# Mutations at the interface between an antibody Fv and an SRPBCC domain protein

The target is an SRPBCC domain-containing protein from the Terrabacteria group: MGYRSQKVTGERQAGGSELKFYEATATIKASPARIWALLTDAPHYTDWNTTVDRVEGKIAPGETIKVLVKVNPGRTFPVKVTEFKPNERMVWSGGMPLGLFKGERTYILTPTANGETHFKMREEYSGPMLGMIWKSIPDLGPAFQEFAQSLKRAAEK

The starting antibody Fv is: VH: EVQLVQSGRGLVRPGGSLRLSCAASGFTFKDSVISWVRQGPGMGLEWVSTIIGDVNITYYVDSVKGRFTISRDNSKDTLFLHMTSLRAEDTAVYYCAKVTVKYFYGDEYSSWGQGTLVTVSS VL: DIVMTQSPSTLSASVGDRVTITCRASQSDDDSAAWYQQKPGKAPKLLMYKEDTRHTGVPSRFSGSGSGTEFTLTISSLQTDDFATYYCQKGYFILTTFGPGTKVEIK

The two are predicted to dock like this:
Amino acid sequence: MGYRSQKVTGERQAGGSELKFYEATATIKASPARIWALLTDAPHYTDWNTTVDRVEGKIAPGETIKVLVKVNPGRTFPVKVTEFKPNERMVWSGGMPLGLFKGERTYILTPTANGETHFKMREEYSGPMLGMIWKSIPDLGPAFQEFAQSLKRAAEK
Amino acid sequence: EVQLVQSGRGLVRPGGSLRLSCAASGFTFKDSVISWVRQGPGMGLEWVSTIIGDVNITYYVDSVKGRFTISRDNSKDTLFLHMTSLRAEDTAVYYCAKVTVKYFYGDEYSSWGQGTLVTVSS
Amino acid sequence: DIVMTQSPSTLSASVGDRVTITCRASQSDDDSAAWYQQKPGKAPKLLMYKEDTRHTGVPSRFSGSGSGTEFTLTISSLQTDDFATYYCQKGYFILTTFGPGTKVEIK
Repeated sequence: MGYRSQKVTGERQAGGSELKFYEATATIKASPARIWALLTDAPHYTDWNTTVDRVEGKIAPGETIKVLVKVNPGRTFPVKVTEFKPNERMVWSGGMPLGLFKGERTYILTPTANGETHFKMREEYSGPMLGMIWKSIPDLGPAFQEFAQSLKRAAEK
Repeated sequence: EVQLVQSGRGLVRPGGSLRLSCAASGFTFKDSVISWVRQGPGMGLEWVSTIIGDVNITYYVDSVKGRFTISRDNSKDTLFLHMTSLRAEDTAVYYCAKVTVKYFYGDEYSSWGQGTLVTVSS
Repeated sequence: DIVMTQSPSTLSASVGDRVTITCRASQSDDDSAAWYQQKPGKAPKLLMYKEDTRHTGVPSRFSGSGSGTEFTLTISSLQTDDFATYYCQKGYFILTTFGPGTKVEIK
């Protein structure tokens, strides 16, 4: 069964800052290790991931990678791999300098009782410039859903 | 329509002080990002200072730190640059410019004031 | 810090000429370039952004291209209104860098 990407616009009112996010989930008939191998194989990302045109660099702890996504064809998006727990959890963090704006994408793999894996991809946005920048961020909901579905298709082969 | 109307020219001796103003209209001033950009005689453009409206955070190019102060008066929709300890190399046309911040595309200066000539000479 | 260069520094051309201006960054950061037009005694005007997108009201004879460290601005058929100085720009508003400019003059 496919999962619907849920665009959830949340606001947290503290000192004039707000929090916004996108999230997608999928239940995948594959092991966490199989899914993790796809998620971390930067040179072959475009073999399965229909939302990405290029991933440059090595997806490893503390590394900075550059991601060119189809929804923003004019610019790669540099992110740092700030958490890296094999087969479980990974965080990509990007944004503007000096903490003015931050986007953090978390990938979580949770094994289920039936030999399946629950995949969750969530990206949270924060920082004092969020209100100004949010208008320039395209609606990533469909891209998040397609990411999750393309991963599911590849992992289940 | 976005408009930025600047104060008139200034002539100052080295070591002197001057306050430039930039009156804004046609946008929500208090939420804006506005910069000062200067241009010396026969020279290119140099970023000087930026103020981020909603959080009132300020930034300066190294050559003016400690001498220049950017500020705003939201009741009058007016930006200021207070300049002290002026030097000959500060001679320039000073522009205020509204920044359009784009996370994916970088920043661009979408609207500019007419410029204020500042001359620092003895 | 990113150092920007532009070539040529000065260009003499006639009405109808095809003009190409090049901007080069010292580092590739994949940020797009913006272009500004400035006439003597006037403030700069935003001309191009996202390396290839014209700002509102900019004639179609202006086009841009490039990526990485090299960006170009092309005027396909120079008009009298186009004699000006052109600046490229990259970066965020607190890390922004302008090129030194290219003056386009009547031949």

Numbering is sequential along each chain; H: and L: mark the binder's heavy and light chains, and target residues have no prefix. All structures and binding effects here are computed, not measured.

The starting heavy chain covers a hydrophobic surface that includes Phe77, Phe101, Met129, Met132 and Ile137. The light chain meets Met96 and Pro97 and lies beside the polar loop from Asn72 to Arg75. Each round mutates the reference, meaning the best design so far.

## Round 1: H:Met103, H:Pro104, L:Val95

Methionine stands in place of H:Tyr103, which contacts Phe77, Gly95, Phe101 and Ile133; proline in place of H:Phe104, against Asn72, Phe77, Ile137 and Pro138; and valine in place of L:Leu95, against Pro97. In this variant, the predicted interaction is preserved, and the reference stays.

The binder shifts, leaving methionine on Ile133, proline on Arg75 and Phe77, and valine free. The contacts do not explain why this thinner packing is tolerated.

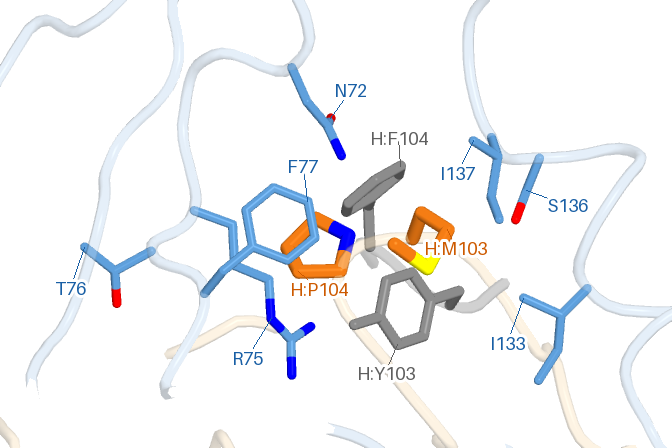
Methionine in place of H:Tyr103 and proline in place of H:Phe104 (old side chains gray, new orange), with target residues including Phe77 and Ile133 in blue. The close-ups each come from a single predicted structure, whose polar contacts are dashed; only those that persist from model to model count as bonds in the text.

## Round 2: H:Gly32, H:Leu52, H:Leu59

Glycine goes in place of H:Ser32, which grazes Met132, and leucine in place of both H:Ile52, against Met129 and Met132, and H:Tyr59, against Leu100. One would expect this variant to bind about as tightly as the reference, which is kept.

Glycine makes no stable contact, H:Leu52 retains Met129, and H:Leu59 brushes Leu98. The lost packing seems dispensable.

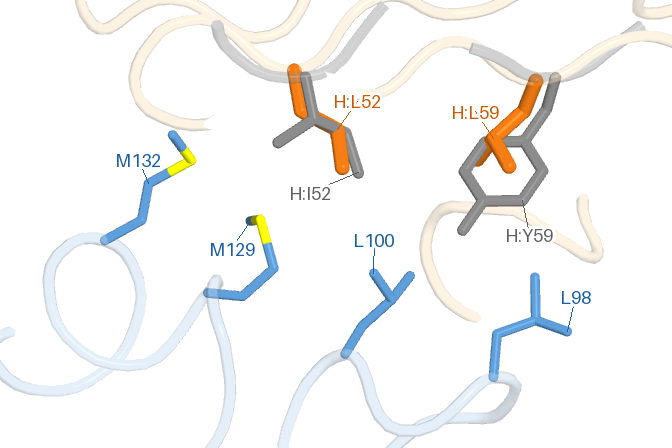
Leucine in place of H:Ile52 and H:Tyr59, with Leu98, Leu100, Met129 and Met132.

## Round 3: L:Ile29, L:Gly30, L:Lys31

Isoleucine comes in place of the unengaged L:Asp29; glycine in place of L:Asp30, which salt-bridges Lys66 and hydrogen-bonds to Thr76; and lysine in place of L:Asp31, which grazes Arg75. Carrying these mutations, the binder is predicted to bind better and becomes the reference.

In a shifted pose, isoleucine and glycine skim the polar loop, L:Lys31 and H:Phe104 form backbone hydrogen bonds to Asn72, and H:Tyr103 bonds to the Gly95 backbone. Shedding clustered carboxylates may let the binder settle against this loop, outweighing the lost salt bridge.

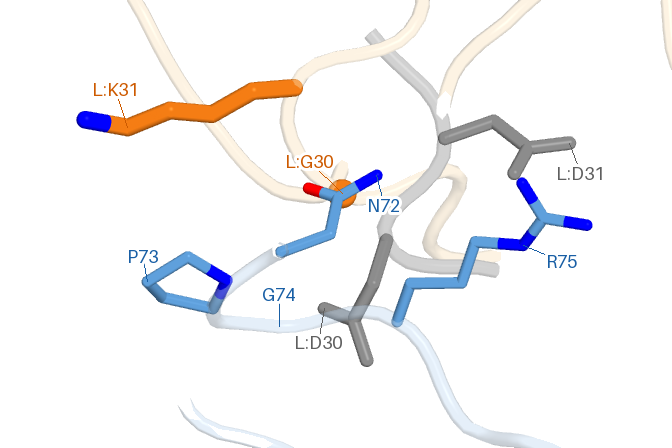
Glycine in place of L:Asp30 and lysine in place of L:Asp31 beside Asn72 to Arg75, with the old binder overlaid on the new pose.

## Round 4: L:Val28, L:Ser30, L:Tyr93

Valine stands in place of L:Ser28, hydrogen-bonded to the Gly74 backbone; serine in place of L:Gly30, beside the polar loop; and tyrosine in place of L:Phe93, against Met96. In this variant, the modelled interaction is weakened.

Tyrosine keeps Met96 and serine grazes Arg75, but the Gly74 bond and light-chain bonds to Asn72 disappear. Valine's lack of a hydroxyl probably contributes.

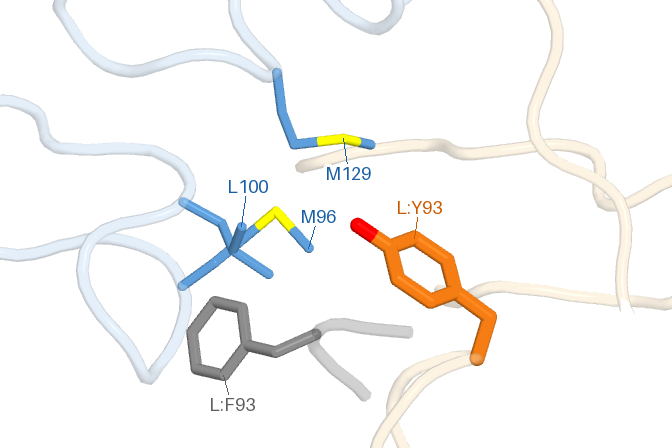
Tyrosine in place of L:Phe93 near Met96, with the old binder overlaid on the new pose.

## Round 5: H:Ile33, L:Arg92, L:Trp93

Isoleucine goes in place of H:Val33, against Met132; arginine in place of L:Tyr92, hydrogen-bonded to Arg75; and tryptophan in place of L:Phe93, against Met96. One would expect about equally tight binding, so the reference stays.

Isoleucine adds Met129, and tryptophan adds Arg75, Phe77, Gly95 and Pro97. Repulsion between L:Arg92 and Arg75 may cancel these gains.

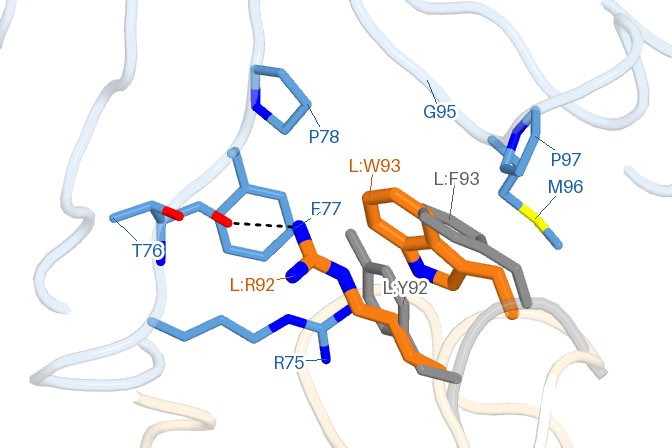
Tryptophan in place of L:Phe93 and arginine in place of L:Tyr92, with Arg75, Phe77 and Met96.

## Round 6: H:Met33, H:Asn105, L:Gln31

Methionine comes in place of H:Val33, against Met132; asparagine in place of H:Tyr105, against Asn72; and glutamine in place of L:Lys31, backbone-bonded to Asn72. Carrying these, the binder is predicted to bind worse than the reference.

Methionine adds Met129, but the pose moves, asparagine only skims the polar loop, and glutamine disengages. Looser anchoring at Asn72 and loss of the H:Tyr103 bond to Gly95 are plausible causes.

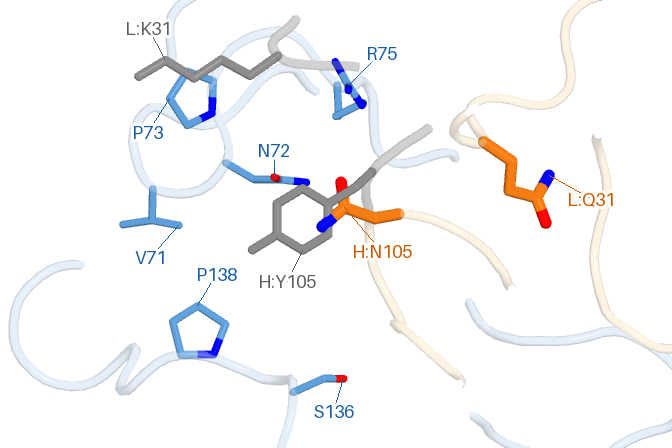
Asparagine in place of H:Tyr105 and glutamine in place of L:Lys31, with Asn72 and Arg75.

## Round 7: H:Leu104, L:Asn28, L:Asp31

Leucine stands in place of H:Phe104, nestled among Val71, Phe77, Ile137, Pro138 and Leu140; asparagine in place of L:Ser28, bonded to Gly74; and aspartate in place of L:Lys31, bonded to Asn72. In this variant, the computed interaction is weakened.

The binder moves, with leucine on Phe77 and Phe101, asparagine detached, and aspartate bonded to Thr76. A new salt bridge from H:Asp31 to Lys135 apparently cannot replace the ring's packing and the loop bonds.

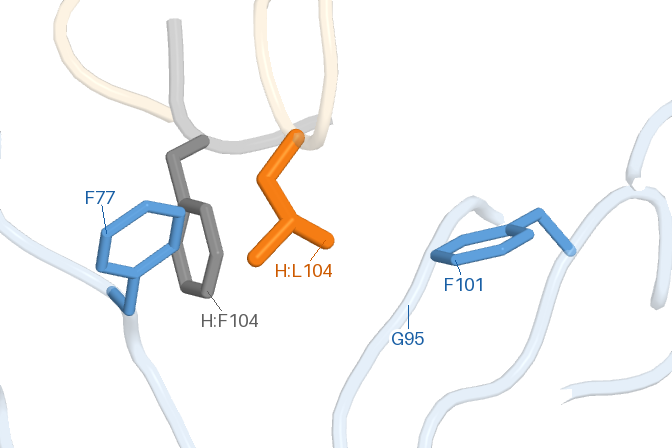
Leucine in place of H:Phe104 near Phe77 and Phe101, with the old binder overlaid on the new pose.

## Round 8: H:Tyr104, L:Tyr93, L:Leu94

Tyrosine goes in place of both H:Phe104, in its hydrophobic pocket, and L:Phe93, against Met96, with leucine in place of L:Ile94, against Met96 and Met129. One would expect this variant to bind more tightly, and it becomes the reference.

All three retain their packing, and L:Tyr93 adds Pro97. These conservative mutations may refine the fit, though none can be credited alone.

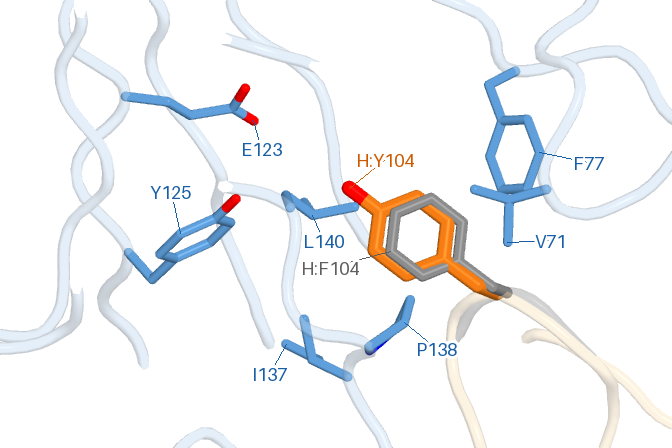
Tyrosine in place of H:Phe104, with Val71, Phe77, Glu123, Tyr125 and Leu140.

## Round 9: H:Ser30, H:Met34, H:Asp102

Serine comes in place of H:Lys30 and methionine in place of H:Ile34, both out of contact, with aspartate in place of H:Lys102, against Ser136. So mutated, the binder is predicted to bind worse than the reference.

Serine and methionine remain unengaged and aspartate keeps Ser136, but H:Tyr103 loses its Gly95 bond and H:Tyr104 loses Leu140. The effect may be indirect, through the shape of their loop.

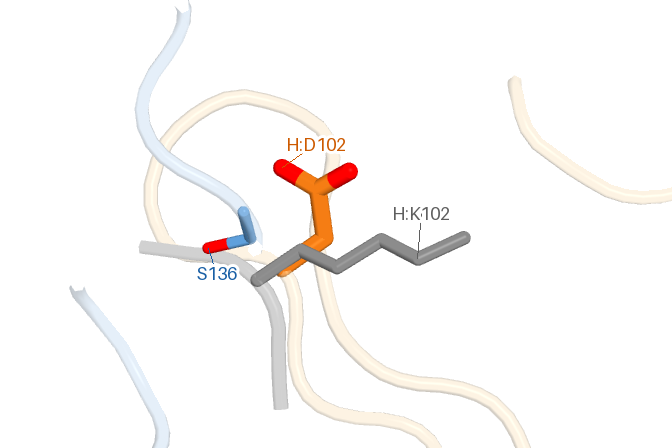
Aspartate in place of H:Lys102, with Ser136.

## Round 10: H:Val52, H:Asn54, H:Val57

Valine stands in place of both H:Ile52, against Leu100, Met129 and Met132, and H:Ile57, against Leu100, with asparagine in place of the unengaged H:Asp54. In this variant, the predicted interaction is strengthened, making it the reference.

H:Val52 keeps Met129 and H:Val57 keeps Leu100, while asparagine rests against Pro128 and hydrogen-bonds to its backbone. An amide can donate to a carbonyl where a carboxylate cannot, which may contribute to the gain.

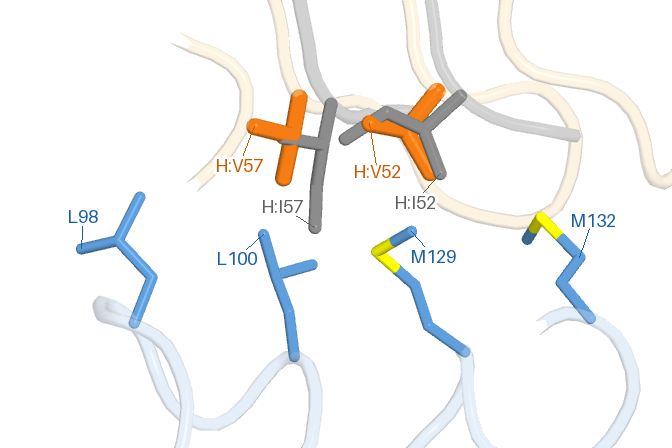
Valine in place of H:Ile52 and H:Ile57, with Leu100, Met129 and Met132.

## Round 11: L:Arg28, L:His30, L:Phe93

Arginine goes in place of L:Ser28, bonded to Gly74; histidine in place of L:Gly30, beside the polar loop; and phenylalanine in place of L:Tyr93, against Met96 and Pro97. One would expect far weaker binding than with the reference.

Phenylalanine adds Gly95 and histidine meets Arg75, but arginine merely brushes Gly74, and L:Lys31 loses its Asn72 bond. Bulky side chains probably spoil the close approach to the loop.

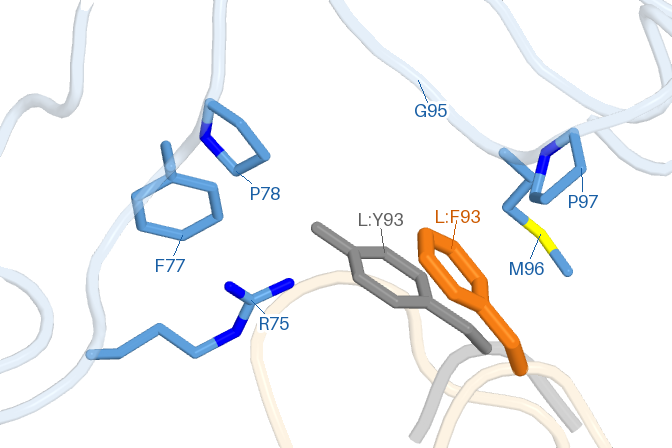
Phenylalanine in place of L:Tyr93, with Gly95, Met96 and Pro97.

## Round 12: H:Asn32, H:Leu59, H:Glu104

Asparagine comes in place of H:Ser32, which grazes Met132; leucine in place of H:Tyr59, which grazes Leu98 and Leu100; and glutamate in place of the pocket-filling H:Tyr104. Carrying these, the binder is predicted to bind far worse than the reference.

Asparagine and leucine stay peripheral, while glutamate contacts only Asn72. A carboxylate suits hydrophobic surroundings poorly, so the vacated pocket is the likeliest cause.

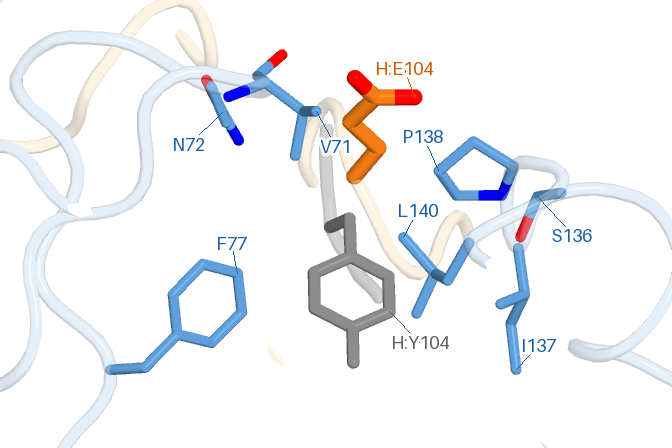
Glutamate in place of H:Tyr104, with Asn72, Phe77 and Ile137.

## Round 13: H:Val104, L:Tyr31, L:Gln92

Valine stands in place of H:Tyr104 in the pocket; tyrosine in place of L:Lys31, against Asn72 and Pro73; and glutamine in place of L:Tyr92, against Arg75. In this variant, the modelled interaction is greatly weakened.

Valine makes backbone bonds to the polar loop but reaches only Pro138 in the pocket. L:Tyr31 keeps its partners, glutamine grazes Arg75, and L:Ser32 loses its bonds to Asn72 and Arg75. Backbone bonding alone appears insufficient.

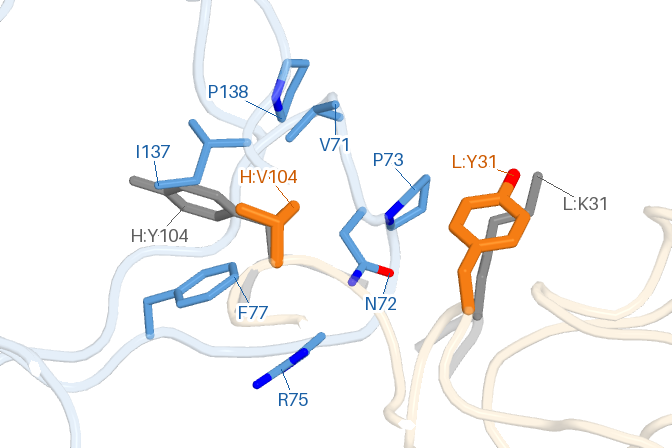
Valine in place of H:Tyr104 and tyrosine in place of L:Lys31, with Asn72, Pro73 and Pro138.

## Round 14: H:His32, H:Phe103, L:Asp30

Histidine goes in place of H:Ser32, near Met132; phenylalanine in place of H:Tyr103, bonded to Gly95 amid Phe77, Met96 and Phe101; and aspartate in place of L:Gly30, beside the polar loop. One would expect this variant to bind far more weakly than the reference.

Histidine stays peripheral. Phenylalanine gains Ile133 and Ile137 but lacks the hydroxyl for Gly95, while aspartate meets Gly74 and L:Ser28 loses its bond there. Either lost bond could matter.

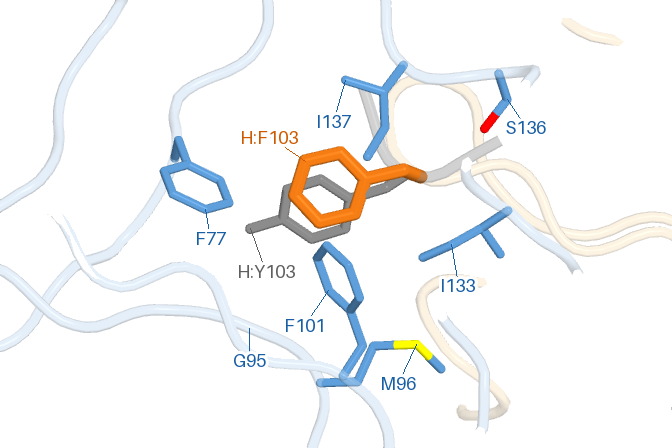
Phenylalanine in place of H:Tyr103, with Phe77, Gly95 and Ile133.

## Round 15: H:Asp54, L:Thr28, L:His32

Aspartate comes in place of H:Asn54, bonded to Pro128; threonine in place of L:Ser28, bonded to Gly74; and histidine in place of L:Ser32, bonded to Asn72 and Arg75. With these mutations, the binder is predicted to bind far worse than the reference.

Aspartate and histidine disengage, and threonine touches Gly74 without bonding. The combined loss of hydrogen bonds probably explains the decline.

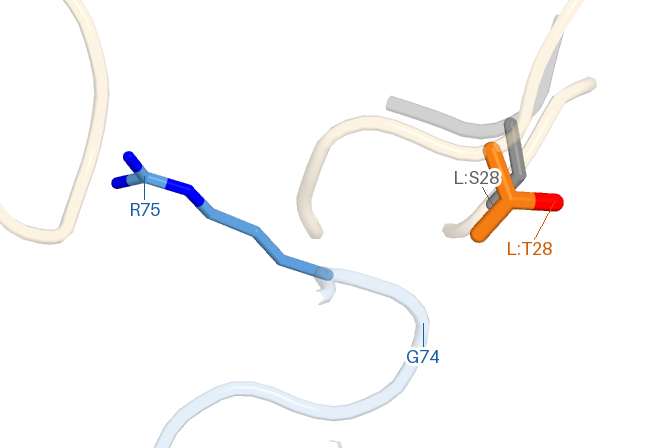
Threonine in place of L:Ser28, with Gly74 and Arg75.

## Round 16: H:Ser31, H:Glu100, L:Gly92

Serine stands in place of H:Asp31, which grazes Met132; glutamate in place of the unengaged H:Thr100; and glycine in place of L:Tyr92, against Arg75. In this variant, the computed interaction is weakened.

Serine still grazes Met132, and neither glutamate nor glycine holds a contact. Removing the ring beside Arg75 is a plausible cause, though indirect effects remain possible.

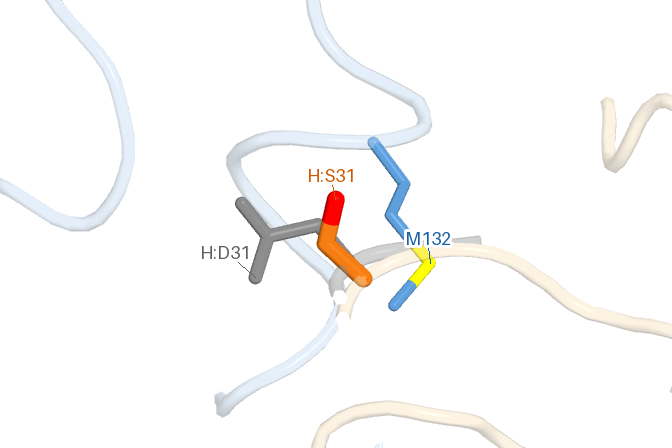
Serine in place of H:Asp31, with Met132.

## The resulting design and the target's preferences

The best design combines the mutations of rounds 3, 8 and 10 and is predicted to bind far better than the start: VH: EVQLVQSGRGLVRPGGSLRLSCAASGFTFKDSVISWVRQGPGMGLEWVSTIVGNVNVTYYVDSVKGRFTISRDNSKDTLFLHMTSLRAEDTAVYYCAKVTVKYYYGDEYSSWGQGTLVTVSS VL: DIVMTQSPSTLSASVGDRVTITCRASQSIGKSAAWYQQKPGKAPKLLMYKEDTRHTGVPSRFSGSGSGTEFTLTISSLQTDDFATYYCQKGYYLLTTFGPGTKVEIK

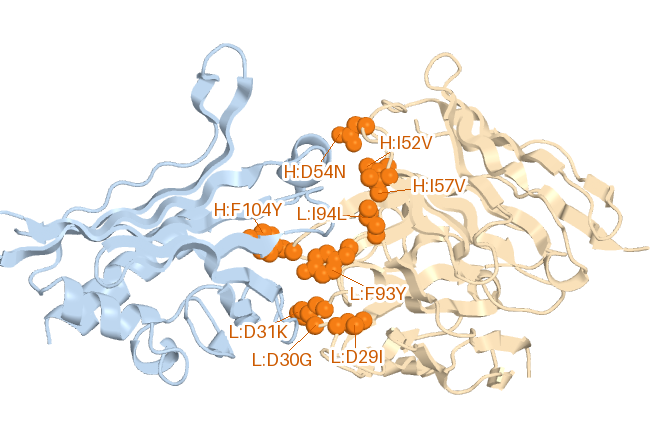
The final complex, with the target pale blue, the binder pale orange and side chains that differ from the start as orange spheres.

The predictions favor an aromatic core: tyrosine at H:103 bonding to Gly95, and a ring at H:104 among Val71, Phe77, Ile137, Pro138 and Leu140. Around it, they favor L:Tyr92 against Arg75, an aromatic L:93 and aliphatic L:94 on Met96, and aliphatic H:52 and H:57 on Met129 and Leu100. At the polar edges, the preferred residues are H:Asn54 for Pro128 and L:Ser28, L:Gly30, L:Lys31 and L:Ser32 for the loop from Asn72 to Arg75.

The predictions disfavor larger residues at L:28, L:30 and L:32, and acids at L:30, L:31, H:54 and H:102. Losing the H:104 ring is tolerated in the starting design but accompanies weaker predicted binding in every later attempt. Because mutations always arrive together, each single-position preference remains an inference.